The target was a DsrE family protein from Meiothermus.

Target sequence: MSLKKLIFFVTSGPANPSQATRAFRFAKTAHAEGLPAEVRLAGEAVLFARTQEFAALPSDSPLREHMQAVMDTPEIKVTLCPVSAQRHVLTKEHLVHPRFEFKYLAKVLREVSEGSAEFIYLG

Starting minibinder sequence: MKIPRPESENGFFIVILEGSNGDAVFFILRANSPEEAVKVVEKLIEDLKKNDPEFRNSKVVVLPAESLEEAIEASERLRRAIREAAKQ

Backbone model:
């Protein structure tokens, strides 16, 4: 079958970290299965990409574990909604990893409409 | 050049797993059938059942939606309903 990228879309922030935890874990699972993977952070979830927020996670946090594994896997993309990032005053200097990038929703919609990606909404 | 509109060619599906503790996971994706939607996420469902004990025995439910916005709104309503039902 053709290899379609899975884009795991998360909007829940640090007050309810379960969906972000699953998004990063699912991205690892998709990658292990040979599928291109992207974790997309929007809404309050952009805060997880902040260096200070990541550093504050407990050492035994499942979210910390899965985010670290994704950061250690260059093939897995992590992207942030620029509008959400602007709302939280997040710029490139605030991001925990230099490969995290800003990506407009219009590009996501183009990838889905062209059939090169599947949008997996976790919330 | 215009970007094709996926909602005009096939529908969205909400693949739903309800946890025993009132938690829920929703996978919203475009597909040509509910069977295709489940196939796309079947390894994620296996992952969920292996790693999240509250989902070990969850049944998979699939609902159609006419658009991404409709699917998101429906999923948020269902999440609230599932959590409320679990309090009983």
């Amino acid at each position: 079958m053709s290899l379609k990228k899975l884009i795991f879309f998360v909007t829940s922030g640090p007050a309810n970290p379960s969906q972000a935890t699953r998004a990063f874990r699912f991205a690892k699972t998709a990658h292990a299965e040979g599928l291109p993977a992207e974790v997309r952070l929007a809404g309050e979830a952009v805060l997880f990409a902040r260096t200070q927020e990541f550093a504050a996670l407990p050492s035994d946090s499942p979210l910390r574990e899965h985010m670290q594994a994704v950061m250690d896997t260059p093939e897995i993309k992590v992207t942030l909604c620029p509008v959400s990032a602007q709302r939280h005053v997040l710029t490139k200097e605030h991001l925990v990893h230099p490969r995290f990038e800003f990506k407009y929703l219009a590009k996501v919609l183009r990838e889905v409409s062209e059939g090169s990606a599947e949008f997996i909404y976790l919330g | 050049m215009k970007i094709p509109r996926p909602e005009s060619e096939n529908g969205f599906f909400i693949v739903i797993l309800e946890g025993s503790n009132g938690d829920a996971v929703f996978f919203i994706l475009r597909a040509n059938s509910p069977e295709e939607a489940v196939k796309v996420v079947e390894k994620l469902i296996e992952d969920l059942k292996k790693n999240d004990p509250e989902f070990r025995n969850s049944k998979v439910v699939v609902l159609p939606a006419e658009s991404l916005e409709e699917a998101i709104e429906a999923s948020e309503r269902l999440r609230r309903a599932i959590r409320e039902a679990a309090k009983q």

Every structure and every effect on binding described here was computed, not measured.

## Step 1: D52N and L68Y

The binder replacements D52N and L68Y were predicted to be harmful, so the starting design remained the template, the design on which the next step was built. Binder D52, in a loop, had formed salt bridges with target R22 and R25, while L68 in helix 2 had rested on target F119. The variant could not be placed on the target with confidence. Asparagine lacks the charge that pairs with arginine, which is a plausible cause, though the larger tyrosine may also have contributed.

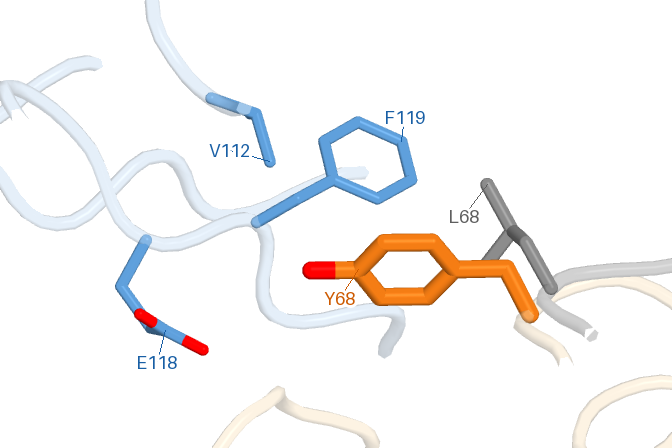
Binder L68Y, with the old side chain in gray, the new one in orange and target V112, E118 and F119 in blue. In every panel, a dashed line is a polar contact in that particular model; a bond that most other predictions lack is treated as absent in the text.

## Step 2: F26W, I28R and D47F

With F26W, I28R and D47F in the binder, computed binding went down sharply, and the template was kept. In strand 2, binder F26 had grazed target Y121 and L122, and binder I28 had lain against that same tyrosine. D47 in helix 1 had made a salt bridge to target R25, a hydrogen bond to target T29 and a contact with target F26. No reliable pose emerged. Putting a charge at a hydrophobic contact and removing one from a salt bridge could both have been costly.

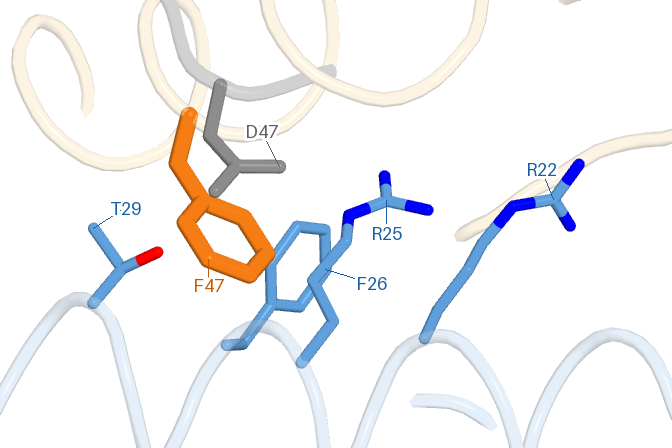
Binder D47F, laid onto the template's pose, beside target R22, R25, F26 and T29.

## Step 3: I3M, V25T and L48Y

The variant carrying I3M, V25T and L48Y ranked worse and was dropped. Binder I3 had no steady target contact, but V25 in strand 2 had leaned on target R22, and L48 in helix 1 on target F26. The variant's pose was uncertain. Both contacting positions gained a hydroxyl group, which may have been unfavorable in a closely packed site.

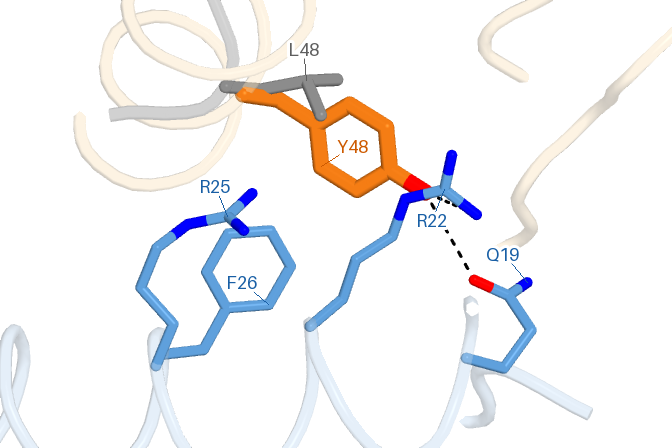
Binder L48Y near target Q19, R22, R25 and F26.

## Step 4: I3E and P4L

I3E and P4L were predicted to be harmless but brought no gain, and neither was carried forward. These binder loop positions made no lasting contact with the target before or after, which probably explains why such different side chains were tolerated.

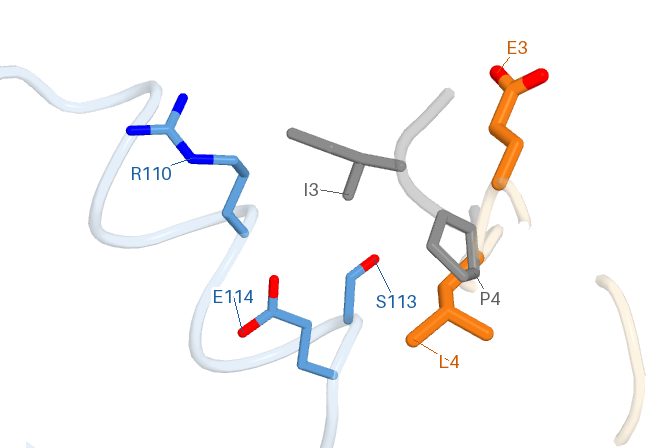
Binder P4L and I3E, shown with target R110, S113 and E114.

## Step 5: F26H and R79K

The modelled interaction got stronger with F26H and R79K, and this variant became the template. Binder H26 only brushed target Y121 and L122, as the phenylalanine had. In helix 2, R79 had donated a hydrogen bond to the backbone of target L122, whereas K79 lay just within reach of target Q19 and L122.

Elsewhere, binder F12 gained contact with target F119, binder L29 left target I120, and binder D47 lost its contacts with target F26 and T29. These changes did not explain the improvement, and neither replacement was tested alone.

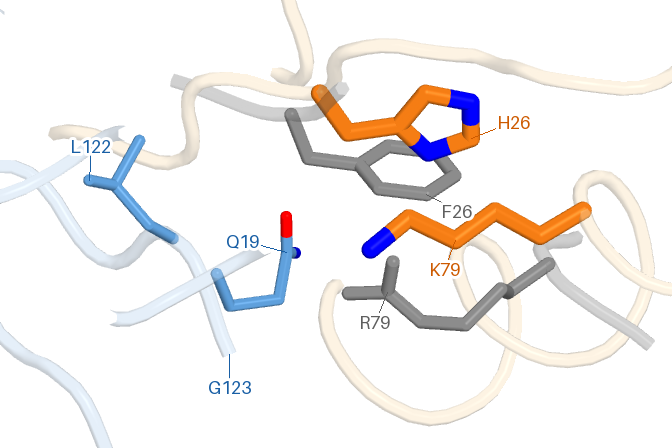
Binder R79K and F26H with target Q19, L122 and G123.

## Step 6: A24S and L44S

A24S and L44S made the design more likely to bind, by the model, and both entered the template. In strand 2, binder position 24 lost a backbone hydrogen bond to target R22. In helix 1, L44 had sat against target F8, F26 and T29, and the smaller serine reached only F26.

Binder V40 gained contact with target E118, binder K43 formed a salt bridge with target E33, and binder D47 settled against target R25. Binder F12 and L68 both left target F119. The new contacts may have outweighed the lost packing, but the result did not show that serine itself suited position 44.

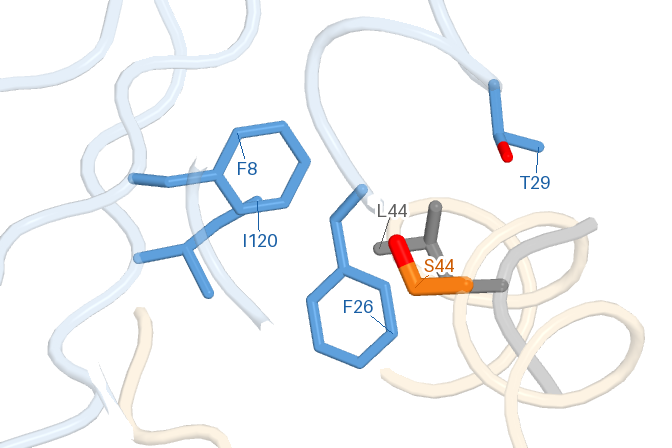
Binder L44S facing target F8, F26, T29 and I120.

## Step 7: F27Y and E54Q

The pair F27Y and E54Q ranked far worse than the template and was discarded. Binder F27 in strand 2 had occupied a hydrophobic patch formed by target F26, I120 and L122, while loop residue E54 had only skimmed target R22. The model gave no trustworthy pose. A hydroxyl in that patch, or less negative charge near the arginine, might account for the drop.

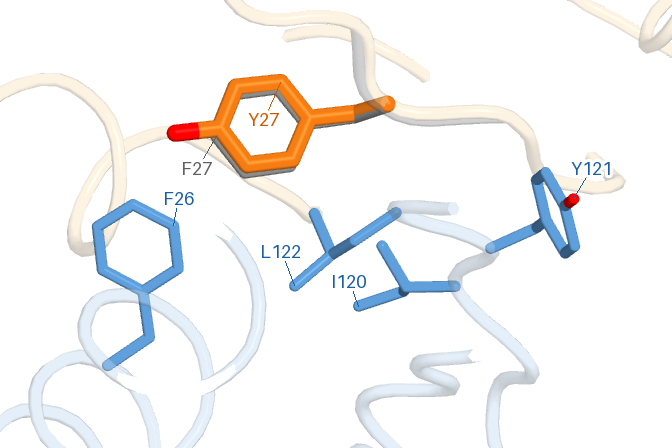
Binder F27Y, superimposed on the template's pose, with target F26, I120, Y121 and L122.

## Step 8: K43N and L48N

K43N and L48N, both in binder helix 1, were predicted to be very harmful, and the template stood. K43 had formed a salt bridge with target E33, and L48 had lain against target F26. The new contacts were unknown because the variant did not dock convincingly. Asparagine is short, neutral and polar, so it was probably a poor substitute for both the lysine's charge and the leucine's hydrophobic surface.

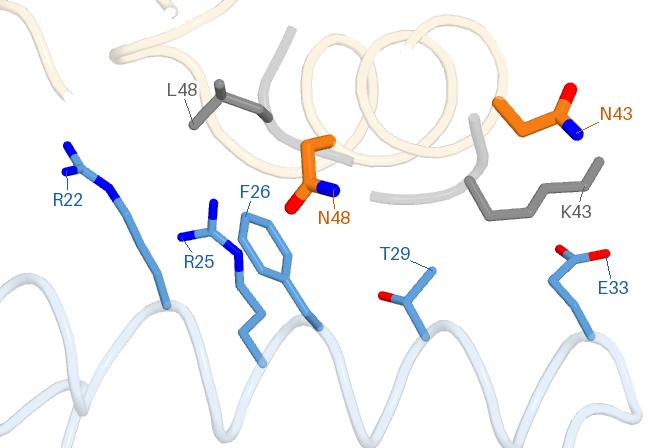
Binder L48N and K43N, laid onto the template's pose, with target R22, R25, F26, T29 and E33.

## Step 9: S33A, A37I and S44L

With S33A, A37I and S44L, computed binding went up by a large margin, giving a new template. Binder position 37 in helix 1 had made no steady contact as alanine, but isoleucine reached target K4, L6 and L35. Restoring L44 recovered target F8 and T29 alongside F26. Loop position 33, previously out of contact, now grazed target E118.

The pose also shifted. Binder D23 gained a hydrogen bond to target N16 and a contact with target Q19, to which the backbone of binder S24 also hydrogen-bonded. Binder V25 left target R22, and binder F27 left target F26 and L122. Broader hydrophobic packing along helix 1 was a likely source of the gain, although no single replacement could be credited.

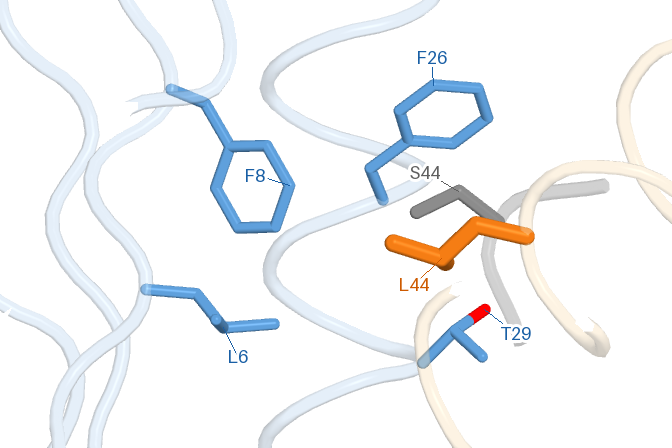
Binder S44L beside target L6, F8, F26 and T29.

## Step 10: S20T and E36K

S20T and E36K left the ranking about the same and were not adopted. Binder loop position 20 had no steady contact in either form. In helix 1, E36 had scarcely met target L35, whereas K36 lay against it and hydrogen-bonded to the backbone of target E33. Binder D47 also regained target F26. The added contacts brought no evident benefit, perhaps because a hydrogen bond gains little where water can supply the same one.

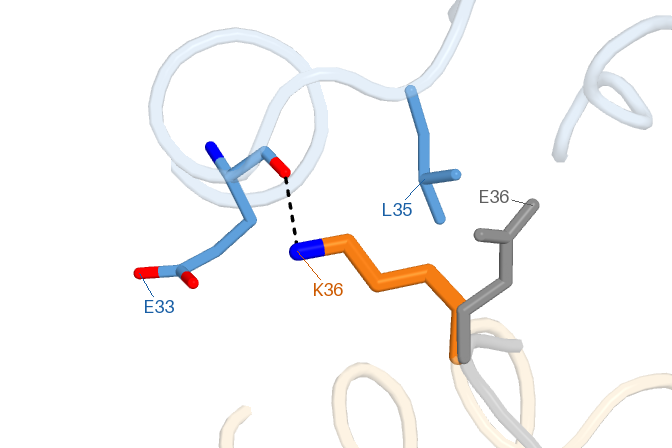
Binder E36K next to target E33 and L35.

## Step 11: P34V and L44V

The modelled interaction got weaker after P34V and L44V, so the template was unchanged. Binder loop residue P34 had touched target K4, and valine did not keep that contact. At position 44, the shorter valine retained target F26 but lost F8 and T29. Binder E36 and D47 gained contacts with target L35 and F26, respectively.

Lost packing was a plausible cause. However, serine at 44 had given up the same contacts in the improved variant of step 6, so the cost may have depended on the pose or come from P34V.

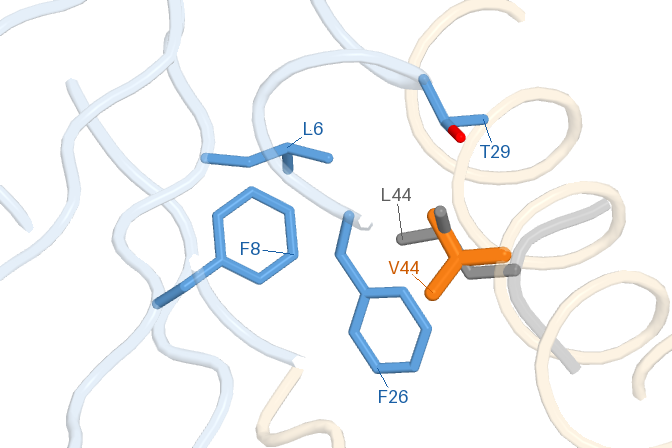
Binder L44V with target L6, F8, F26 and T29.

## Step 12: E36K and R80E

Computed binding held roughly level with E36K and R80E, and neither was kept. Binder K36 again rested on target L35, this time without the hydrogen bond. Position 80 in helix 2 had no steady contact with either charge. As in step 10, closer contact at binder position 36 seemed to matter little.

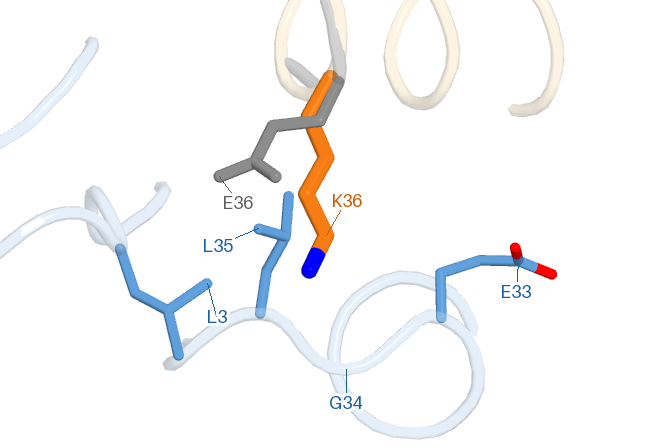
Binder E36K among target L3, E33, G34 and L35.

## Step 13: L44P and E54S

By the model, L44P and E54S made the design far less likely to bind, and both were rejected. Binder L44 had nestled against target F8, F26 and T29, and in this template binder E54 formed a salt bridge with target R22. No dependable pose was found. Proline lacks the backbone hydrogen-bond donor that a helix needs and may have distorted helix 1, while serine could not supply the charge for the salt bridge.

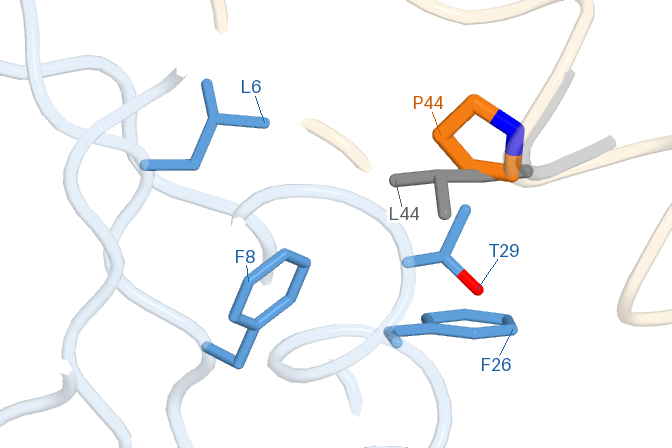
Binder L44P, overlaid on the template's pose, with target L6, F8, F26 and T29.

## Step 14: D23E and E36K

D23E and E36K were predicted to be harmless, with no real gain, and the template stayed. In strand 2, binder E23 kept the aspartate's salt bridge to target R22 and hydrogen bond to target N16, while trading contact with target Q19 for a hydrogen bond to target S18. Binder K36 and D47 made the same added contacts as in step 10. Position 23 appeared to accept either acid, probably because the charge pairing survived.

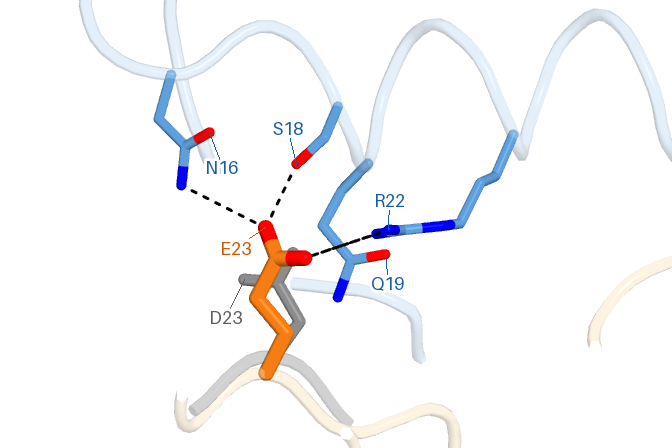
Binder D23E near target N16, S18, Q19 and R22.

## Step 15: F27Y and L44F

Combining F27Y with L44F gave a design that ranked worse and was set aside. Binder position 27 touched target I120 with either ring. Binder F44 kept the leucine's partners and added target L6, A30 and I120, but binder R30 lost its contact with target G115 and its backbone hydrogen bond to target E118.

The bulkier side chain at 44 may have eased that end of strand 2 away from the target. F27Y had also been part of the loss in step 7, so the tyrosine could equally have been responsible.

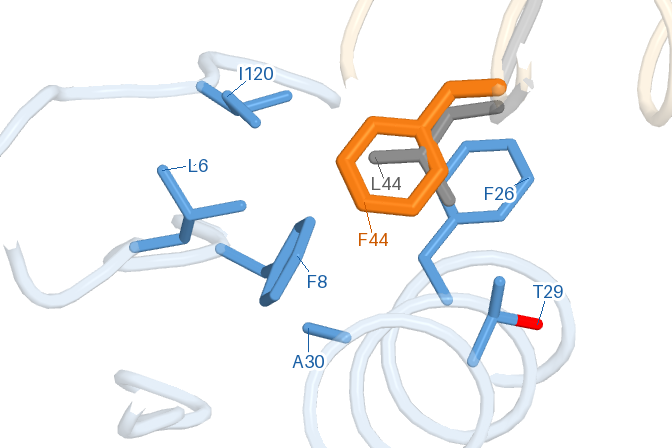
Binder L44F among target L6, F8, F26, T29, A30 and I120.

## Step 16: V25P and F55I

V25P and F55I made the modelled interaction much weaker and were not retained. Binder P25 kept the valine's contact with target L122 and added target R22. Loop residue F55 had lain against that arginine, which isoleucine hardly reached. Binder F27 and L48 gained contacts with target F26 and R22, respectively, while binder D23, L29 and D52 lost packing against target Q19, E118 and R22.

Proline may have strained strand 2 just beside the stretch that paired with the target's backbone. Losing an aromatic ring next to the arginine could have added to the cost.

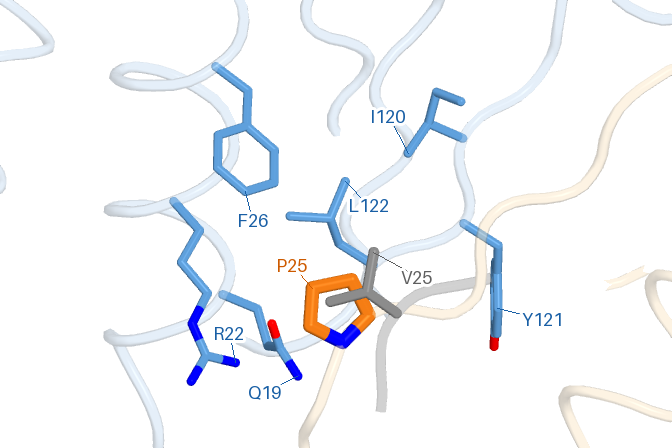
Binder V25P with target Q19, R22, F26, I120, Y121 and L122.

## The final design

The best design overall was the template from step 9, which ranked far better than the start. It carried A24S, F26H, S33A, A37I and R79K, with position 44 returned to leucine, and its interface was predicted with confidence.

Final sequence: MKIPRPESENGFFIVILEGSNGDSVHFILRANAPEEIVKVVEKLIEDLKKNDPEFRNSKVVVLPAESLEEAIEASERLKRAIREAAKQ

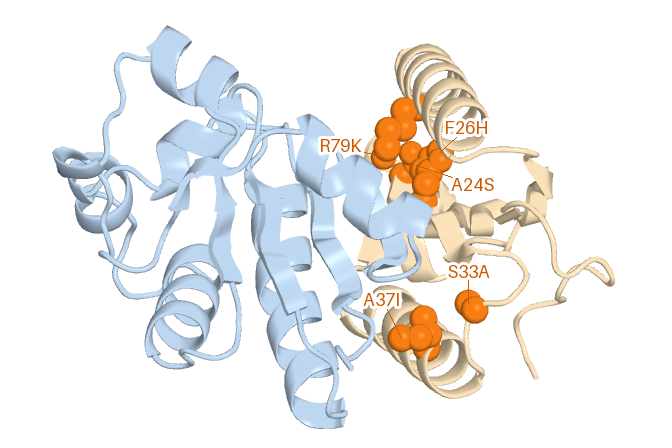
The whole final complex, with the target in pale blue, the binder in pale orange and the side chains that differ from the start as orange spheres.

## What the predictions favored

The favored design paired a strand with the target's own: binder H26 and I28 made backbone hydrogen bonds with target Y121 and F119. Hydrophobic binder V25 and F27 covered target L122 and I120, and binder R30 bonded to the backbone of target V112 and S113. From helix 2, L68 met target L109 and V112, I72 met target F119, and K79 bonded to the backbone of target Y121 and L122.

Along helix 1, the predictions favored medium-sized aliphatic side chains: I37 against target K4, L6 and L35, L44 against target F8, F26 and T29, and L48 against target F26. They also favored complementary charge, with acids at binder 23, 47, 52 and 54 around target R22 and R25, and binder K43 opposite target E33. The ring of binder F55 added packing against target R22.

Replacements at binder 3, 4, 20, 36 and 80 made little difference. Because replacements always came in groups, the things to avoid could only be inferred: proline in strand 2 or helix 1, loss of the salt-bridging charges, polar or charged groups at binder 27, 28 and 48, and valine or phenylalanine in place of L44.